Nanobody variants against the ribonuclease P protein component from Atribacterota

Target sequence, which may be one domain of the protein: MMETLTRERDFARIFEEGKRIGIGPLRLFFYRREMGPVRVCFVGRSKKAVCRNRIRRRLREAFRVHYYPIWKDQPFDLVFVGDEGIASVEFPLLVRWMGELLGRVEQDG

Starting nanobody (VHH): DVQLVESGGGLVQPGGSLRLSCVASGFRVLFHVTGWVRQAPGKGLEWVSDIIGAGFTYYADSVKGRFAISRDNAKNTLYLQMNRLKPEDTAVYYCARHSLLDDYGLYSREFIAGQGTQVTVSS

Predicted starting complex, target first:
């Protein structure tokens, strides 16, 4: 089970002290902790709740299936933010975008 | 410090097979978008295949069904199994790591590649 970010203080630290990168409609905010398992959050940006929920679900599924087995013990806080394009993009392309961002996290973090 | 070293190329007849290897150092292939590109004589670079994450693979239409990318994470090594080779596959093959340059979503990239390995498919 992936550990999720829930505390307001953790989000503030990520957004104020962390790093931000993006590709197309996908953005990733990240902060390297000293230790501990990865913690994640998935955010959908849309005026419609149904669309926000679909974005969140697609981001979660892409990470859970393709990256969590690799990243679970990496000491990072990760916030994935998707714009409306995430709701409809081809899933293999979403997986690739996420991989390119995570490569930067490993490189830069 | 990042280095990629390709090997396994050679001369092969049409219909034959080759297996290319790429040993990486200075980074862990598991955490990056990595794969193969090729350059035929007098042509530009052509993307061939990538492998990412827990093993999600992508192929150019020209090689789909004939080539198979894989990776051995313990050896930090990528492989490209090339079957049913055609004269059109003749090229220098490069192992590459894709890196995103742009922090703001402008989709700027670079990649790091090795020196390449020559594959020649000829009767």

The site is mostly helical. In the starting design, the nanobody's first binding loop (CDR1) lies against target I70, W71 and Q74 and the helical stretch from G99 to E106. The CDR2 region meets target H66, P92, V95 and R96. CDR3 covers target E100, L101, R104 and Q107 and reaches I21 and I23 on a neighbouring strand.

Every structure and binding outcome here comes from computation, and none from experiment. Numbering is sequential along each chain and follows no antibody scheme. All mutations are in the binder, and each candidate is built from, and compared with, the best design so far.

1. L101D puts a carboxylate in place of a CDR3 leucine that only grazes target R104. The candidate is expected to be a much weaker binder and is set aside. It has no reliably modelled placement on the target, so contacts cannot explain the loss. A nearby arginine is evidently not enough to make an acid favorable.

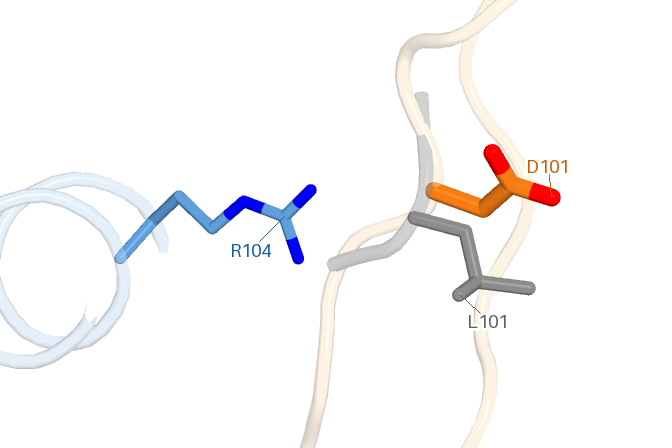
L101D beside target R104, with the old side chain in gray, the new one in orange and the target residue in blue. Each close-up shows one of several predicted models, with close polar atoms joined by dashes; the text goes by what most predictions agree on, which may be fewer bonds.

2. Y104H exchanges a tyrosine at the edge of target R20 for a smaller ring. Expected affinity is about the same, and the starting design stays. The histidine holds no lasting contact, binder L100 stops packing against target R104, and binder D103 loses both target I21 and its salt bridge to R104. Those interactions therefore seem to contribute little.

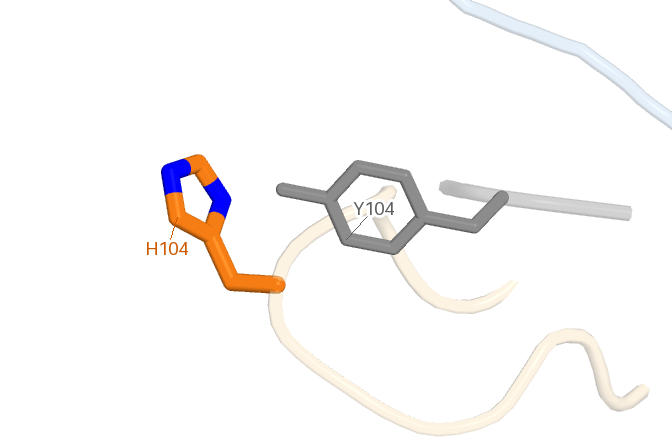
Y104H, with the old binder laid onto the new pose and no target residue close enough to be drawn.

3. G53D and L100H come together. Binder G53 lies just within reach of target H66, Y67 and I70, while binder L100 rests on target L101 and R104 and makes a backbone hydrogen bond to the latter. The pair is expected to reduce affinity sharply and is dropped. No dependable complex emerges. Aspartate may crowd the space beside the glycine, or histidine may be too polar for the leucine's place.

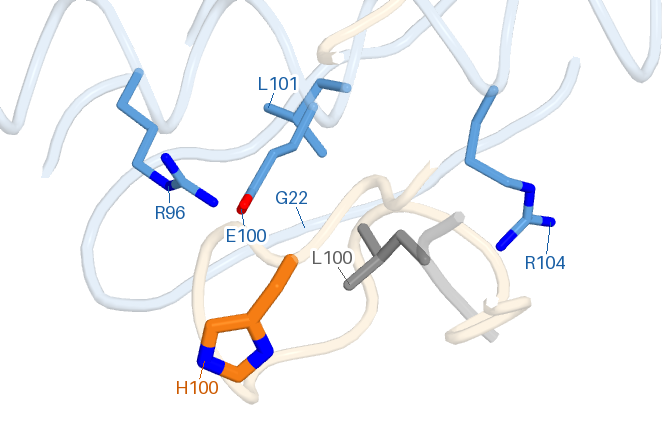
L100H, laid onto the earlier design's pose, with target G22, R96, E100, L101 and R104.

4. L101T returns to the leucine that brushes target R104, this time with a small, neutral side chain. This candidate is expected to bind about as well as the start and is not adopted. Threonine keeps the marginal contact, while binder L100 and D103 give up the same interactions as in candidate 2. Leucine itself appears dispensable, which suggests that the trouble in candidate 1 is particular to aspartate, perhaps its charge.

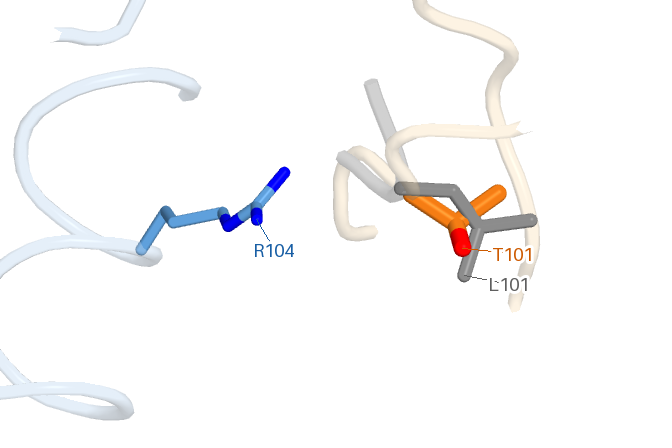
L101T next to target R104.

5. F31L is paired with L100T. Binder F31 sits against target W71, Q74 and E106, and binder L100 against target L101 and R104. A much weaker binder is expected, so neither mutation is kept. The model cannot place this variant with confidence. Losing the aromatic ring beside the tryptophan could be responsible, as could bringing a hydroxyl to a nonpolar contact.

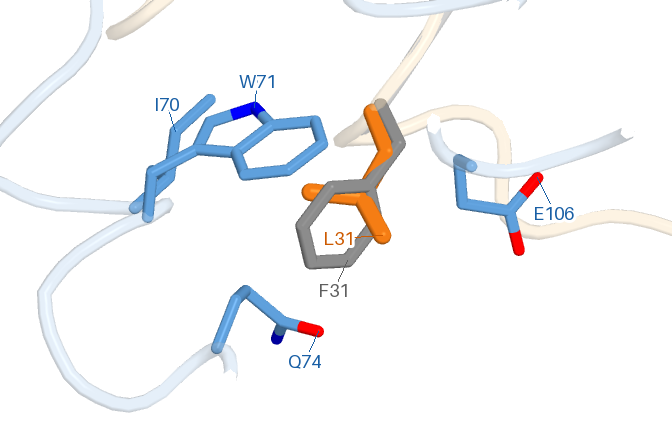
F31L among target I70, W71, Q74 and E106.

6. G53A adds a methyl group where glycine skims target H66, Y67 and I70, and L100D replaces the leucine lying on target L101 and R104. Together they are expected to reduce affinity greatly, and the start remains the best design so far. The bound arrangement is uncertain. Burying a carboxylate against a leucine and near target E100 would be costly, though the alanine may also contribute.

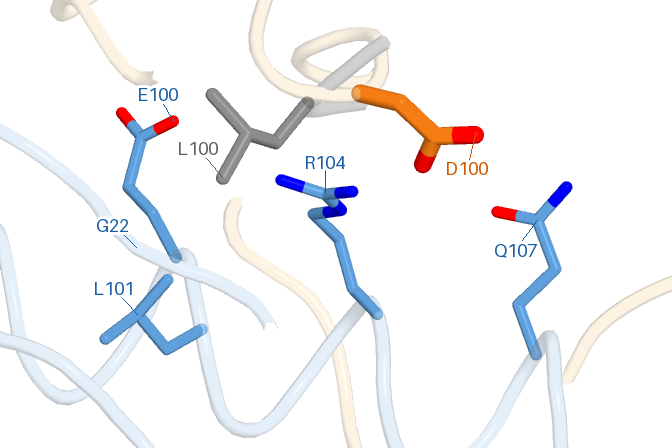
L100D with target G22, E100, L101, R104 and Q107.

7. H32A removes a ring that covers target G103 and hydrogen-bonds to E106, while S99K lengthens a residue in faint contact with target Q107. The result is expected to be a far weaker binder and is discarded. There is no trustworthy pose to inspect. A helix glycine leaves a shallow surface that a ring can fill, so alanine may be too small here, but the lysine could also be in the way.

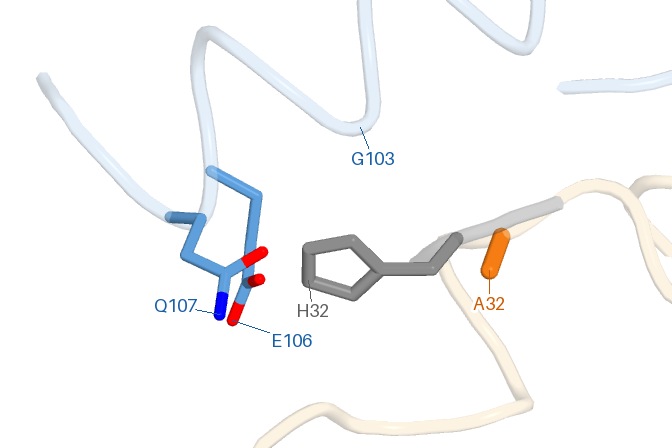
H32A near target G103, E106 and Q107.

8. G53K, L100D and D103Q are combined. The glycine borders target H66, Y67 and I70, the leucine contacts target L101 and R104, and the aspartate touches target I21 and pairs with R104. These mutations are expected to reduce affinity severely, and none is carried forward. Again the complex is poorly defined. L100D is shared with candidate 6 and is a plausible cause, but both candidates also replace binder G53.

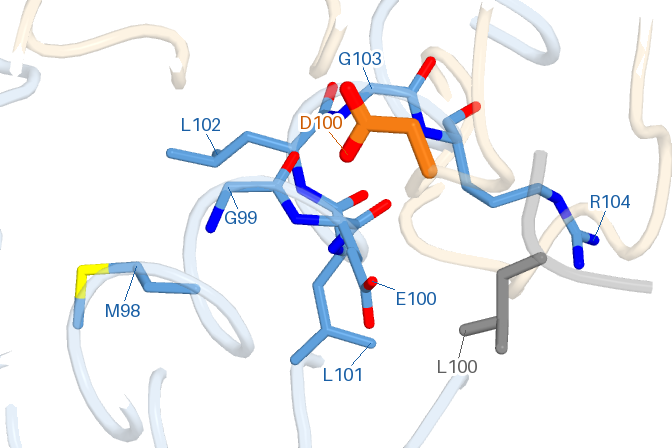
L100D, laid onto the earlier design's pose, with target residues M98 through R104.

9. I52V and L100V each remove one carbon. Binder I52 leans on target V95 and R96, and binder L100 on target L101 and R104. This candidate is expected to be a much stronger binder and becomes the best design so far. Binder V52 only grazes target Y67 and V95. Binder V100 keeps the leucine's contacts, including the backbone hydrogen bond, and adds target I21, I23 and E100, while binder D103 leaves I21. A compact, branched, nonpolar side chain may fit better between strand and helix, although neither valine is tested alone.

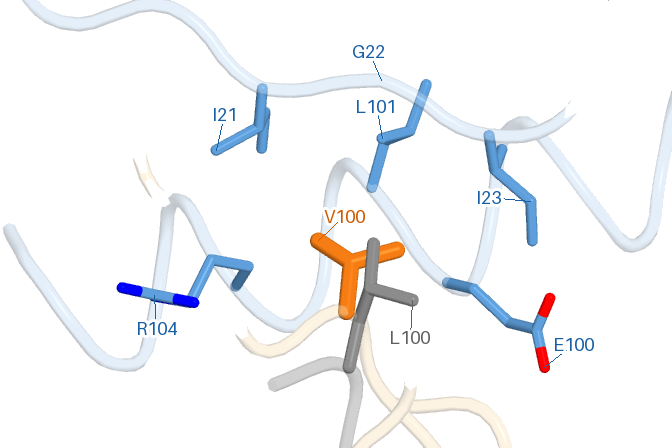
L100V with target I21, G22, I23, E100, L101 and R104.

10. V33H and Y58L are made on this new background. Binder V33 lies over target G99 and E100, and binder Y58 now packs against target P92 and R96 and hydrogen-bonds to their backbone. The pair is expected to reduce affinity by a wide margin and is dropped. Binder H33 contacts target R96 and E100 and hydrogen-bonds to E100, while binder L58 retains only R96. Elsewhere, binder A54 and F56 gain target P69 and V95 respectively, and binder F31 loses a contact with target I70. Histidine may be too bulky for the close approach to target G99, despite its new hydrogen bond.

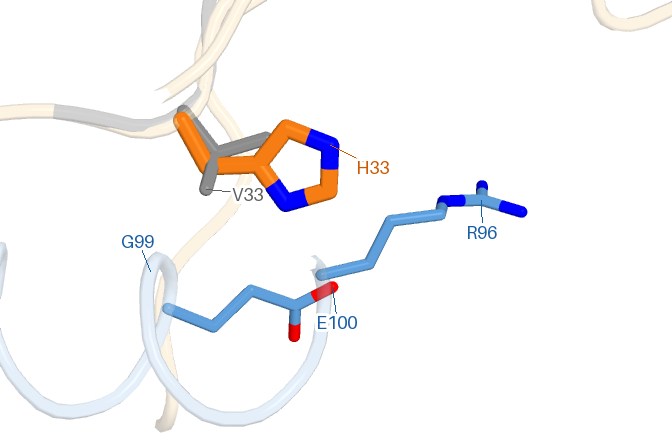
V33H against target R96, G99 and E100.

11. A54S, V100L and L101T alter two loops. Binder A54 touches target H66 and shares a backbone hydrogen bond with it, binder V100 spans strand and helix, and binder L101 now makes a backbone hydrogen bond to target R104. The candidate is expected to be a weaker binder and is not kept. The serine hydrogen-bonds to target H66, and binder H98 gains a hydrogen bond to target E100. However, the restored leucine does not pack against target I21, I23 or R104, and the threonine scarcely reaches R104. This fits a preference for valine at binder position 100 without isolating it.

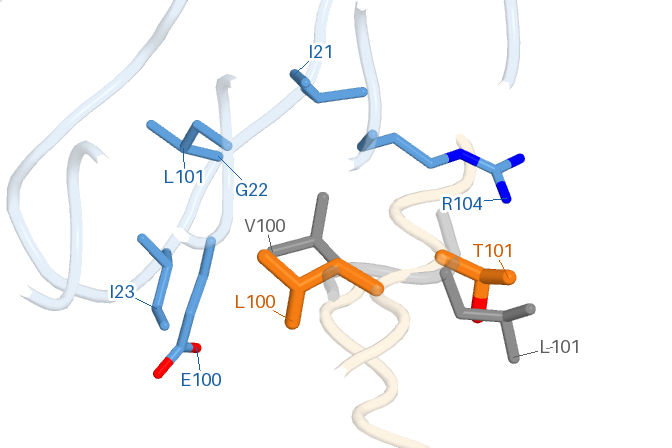
V100L and L101T with target I21, G22, I23, E100, L101 and R104.

12. F31Y, H32G and Y107R change three rings. Binder F31 nestles among target I70, W71, Q74 and E106, binder H32 engages target G103 and E106, and binder Y107 rests on target I23. A far weaker binder is expected, and candidate 9 stands. No convincing pose is found. As in candidate 7, the histidine is gone, which makes it a suspect, but the added hydroxyl or a charge beside the isoleucine could matter too.

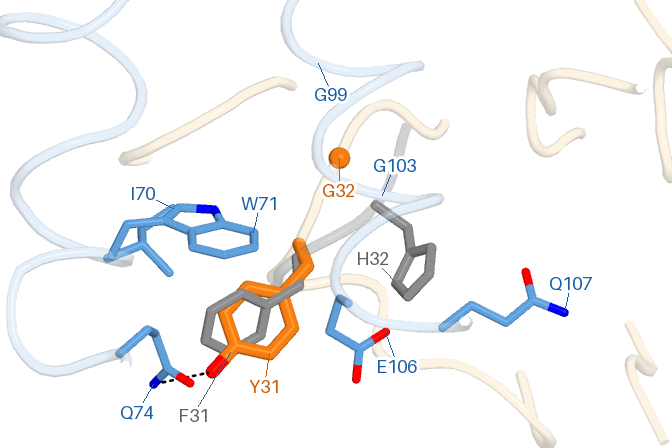
F31Y and H32G with target I70, W71, Q74, G103 and E106.

13. H32L, A54N and L106Y replace the histidine on target G103 and E106, the alanine on target H66, and a leucine with no persistent partner. The set is expected to reduce affinity substantially and is set aside. Its placement is too uncertain for contacts to be read. Leucine cannot reproduce the histidine's side-chain hydrogen bond, and asparagine may disturb the close backbone pairing with target H66.

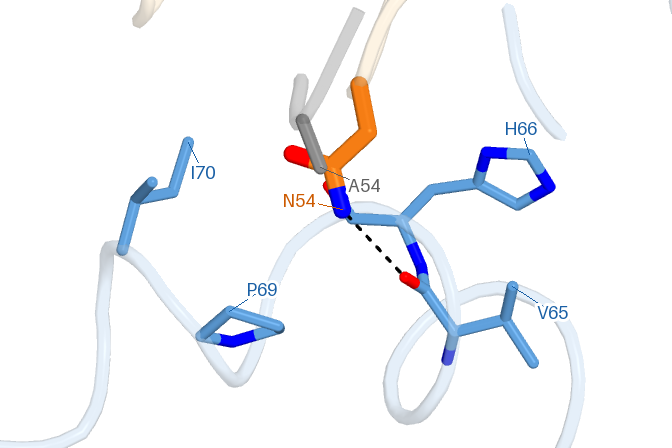
A54N beside target V65, H66, P69 and I70.

14. V52I, Y58L and E110R come next. Binder V52 lightly touches target Y67 and V95, binder Y58 is hydrogen-bonded to the backbone of target P92 and R96, and binder E110 just reaches target Q107. Affinity is expected to be essentially unchanged, so candidate 9 stays. The isoleucine meets target Y67 and R96, the leucine only brushes P92 and R96, and the arginine finds no stable partner. Binder A54 and F56 gain target P69 and V95, while binder F31 and V100 lose target I70 and I21, so gains and losses may cancel. Because Y58L is tolerated here, V33H looks the likelier cause of the drop in candidate 10.

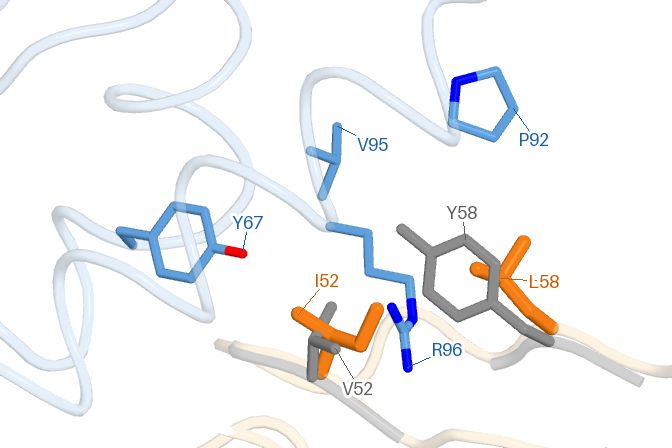
Y58L and V52I with target Y67, P92, V95 and R96.

15. L30K replaces a CDR1 leucine that lies against target I70. The mutation is expected to enhance affinity and joins the two valines in the best design so far. Lysine still contacts target I70, presumably through its methylene chain. Binder H32 and R97 gain packing against target Q107, and binder V52 against target Y67, while binder V100 loses packing against target I21, I23 and R104. The gain belongs to L30K, but its local contact does not explain it. A small shift of the whole nanobody is one possibility.

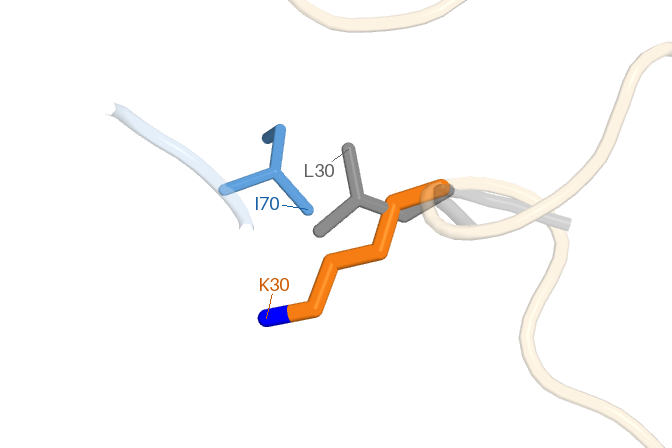
L30K next to target I70.

16. T34I, V52A and Y58D are applied together. Binder T34 has no regular target contact, binder V52 meets target Y67, and binder Y58 packs and hydrogen-bonds at target P92 and R96. This candidate is expected to be a weaker binder and is dropped. The isoleucine stays out of the interface and the alanine keeps target Y67, but the aspartate hardly reaches P92. Binder F56, H98 and V100 pick up target V95, E100 and I21 respectively. Lost nonpolar cover over the proline may outweigh those gains, though the other two mutations cannot be excluded.

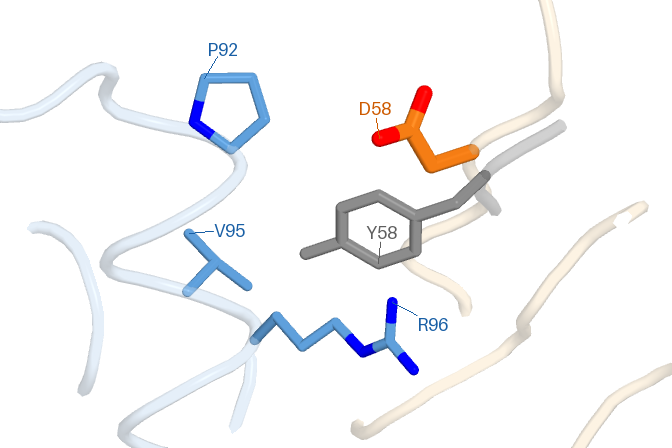
Y58D with target P92, V95 and R96.

17. D50F, Y58R and Y107K replace an aspartate salt-bridged to target R96, the tyrosine on target P92 and R96, and the tyrosine on target I23. They are expected to reduce affinity, leaving candidate 15 in place. The phenylalanine lies against target R96 without neutralizing it, the arginine touches P92, and the lysine has no lasting contact. Binder F56 and V100 gain target V95 and I23, but binder H32 and R97 lose their packing against target Q107, and binder R109 sits close to target R96. Removing an acid while adding positive charge around that arginine is probably unfavorable.

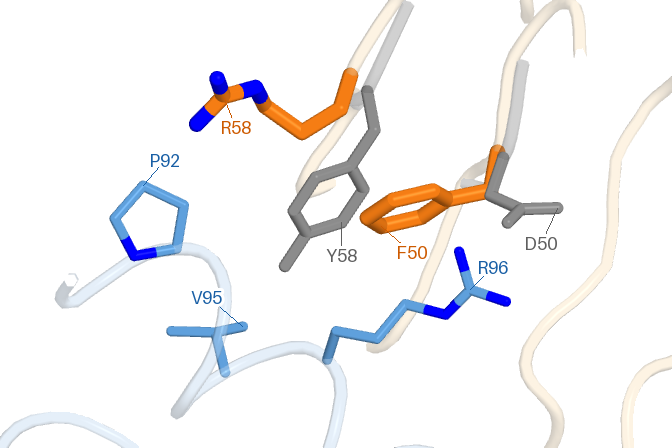
Y58R and D50F with target P92, V95 and R96.

18. Y58L, D102L and Y104G change the tyrosine on target P92 and R96, an aspartate at the fringe of target R104, and a tyrosine that now has no consistent contact. The candidate is expected to be a stronger binder, and all three mutations are kept. Binder L58 rests on target P92, binder L102 reaches target K19, and binder G104 skims target G22. Binder V33, F56 and V100 gain target R96, V95 and I21 respectively. Binder V52 leaves target Y67, and binder L101 loses its backbone hydrogen bond to target R104. Leucine may suit the lysine's aliphatic stem, and glycine may let the loop settle nearer the strand, but the three effects cannot be separated.

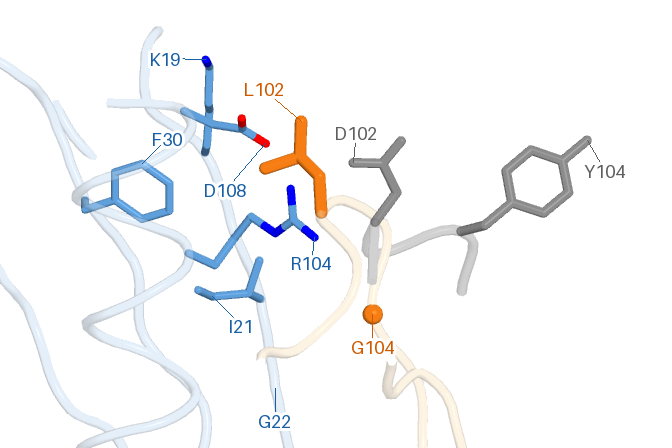
D102L and Y104G with target K19, I21, G22, F30, R104 and D108.

Candidate 18 is the best design overall and is expected to be a much stronger binder than the start. It carries L30K, I52V, Y58L, L100V, D102L and Y104G, and its interface is modelled with confidence.

Final sequence: DVQLVESGGGLVQPGGSLRLSCVASGFRVKFHVTGWVRQAPGKGLEWVSDIVGAGFTLYADSVKGRFAISRDNAKNTLYLQMNRLKPEDTAVYYCARHSVLLDGGLYSREFIAGQGTQVTVSS

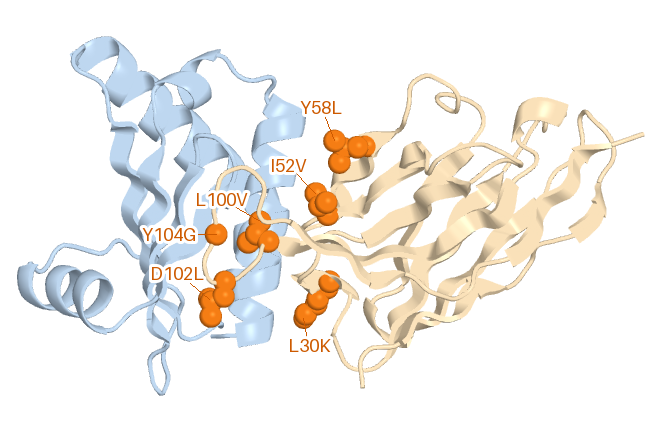
The whole final complex, with the target in pale blue, the binder in pale orange and the side chains that differ from the start as orange spheres.

For this target, the predictions favor compact, nonpolar packing between strand and helix. Valine at binder position 100 provides it, touching target I21, I23, E100, L101 and R104. Leucine is workable there, whereas histidine, threonine and aspartate appear only in candidates with large predicted losses, always alongside other mutations. Further along CDR3, binder L102 against target K19 and glycine at 104 are favored in combination with L58.

On the helices, the favored designs keep aromatic binder F31 against target W71, binder H32 over target G103 with a hydrogen bond to E106, and small binder V33 over target G99. They also retain binder G53 and A54 near target H66, and binder F56 across target H66, P92 and V95. Tyrosine or leucine at binder position 58 appears to suit target P92, and lysine is preferred to leucine at binder position 30. Salt bridges complete the modelled interface, joining binder D50 to target R96, binder R109 to target E100, binder R28 to target E106, and binder E110 to target R104.

The clearest mutation to avoid is aspartate at binder position 101. With less certainty, since the mutations come in groups, the predictions also disfavor replacing binder H32, enlarging binder positions 33 or 53, placing a charge at 58 or 100, and removing the acid that faces target R96. Added contacts or hydrogen bonds do not by themselves raise predicted affinity, and the size and polarity of the side chains closest to the target appear to matter more.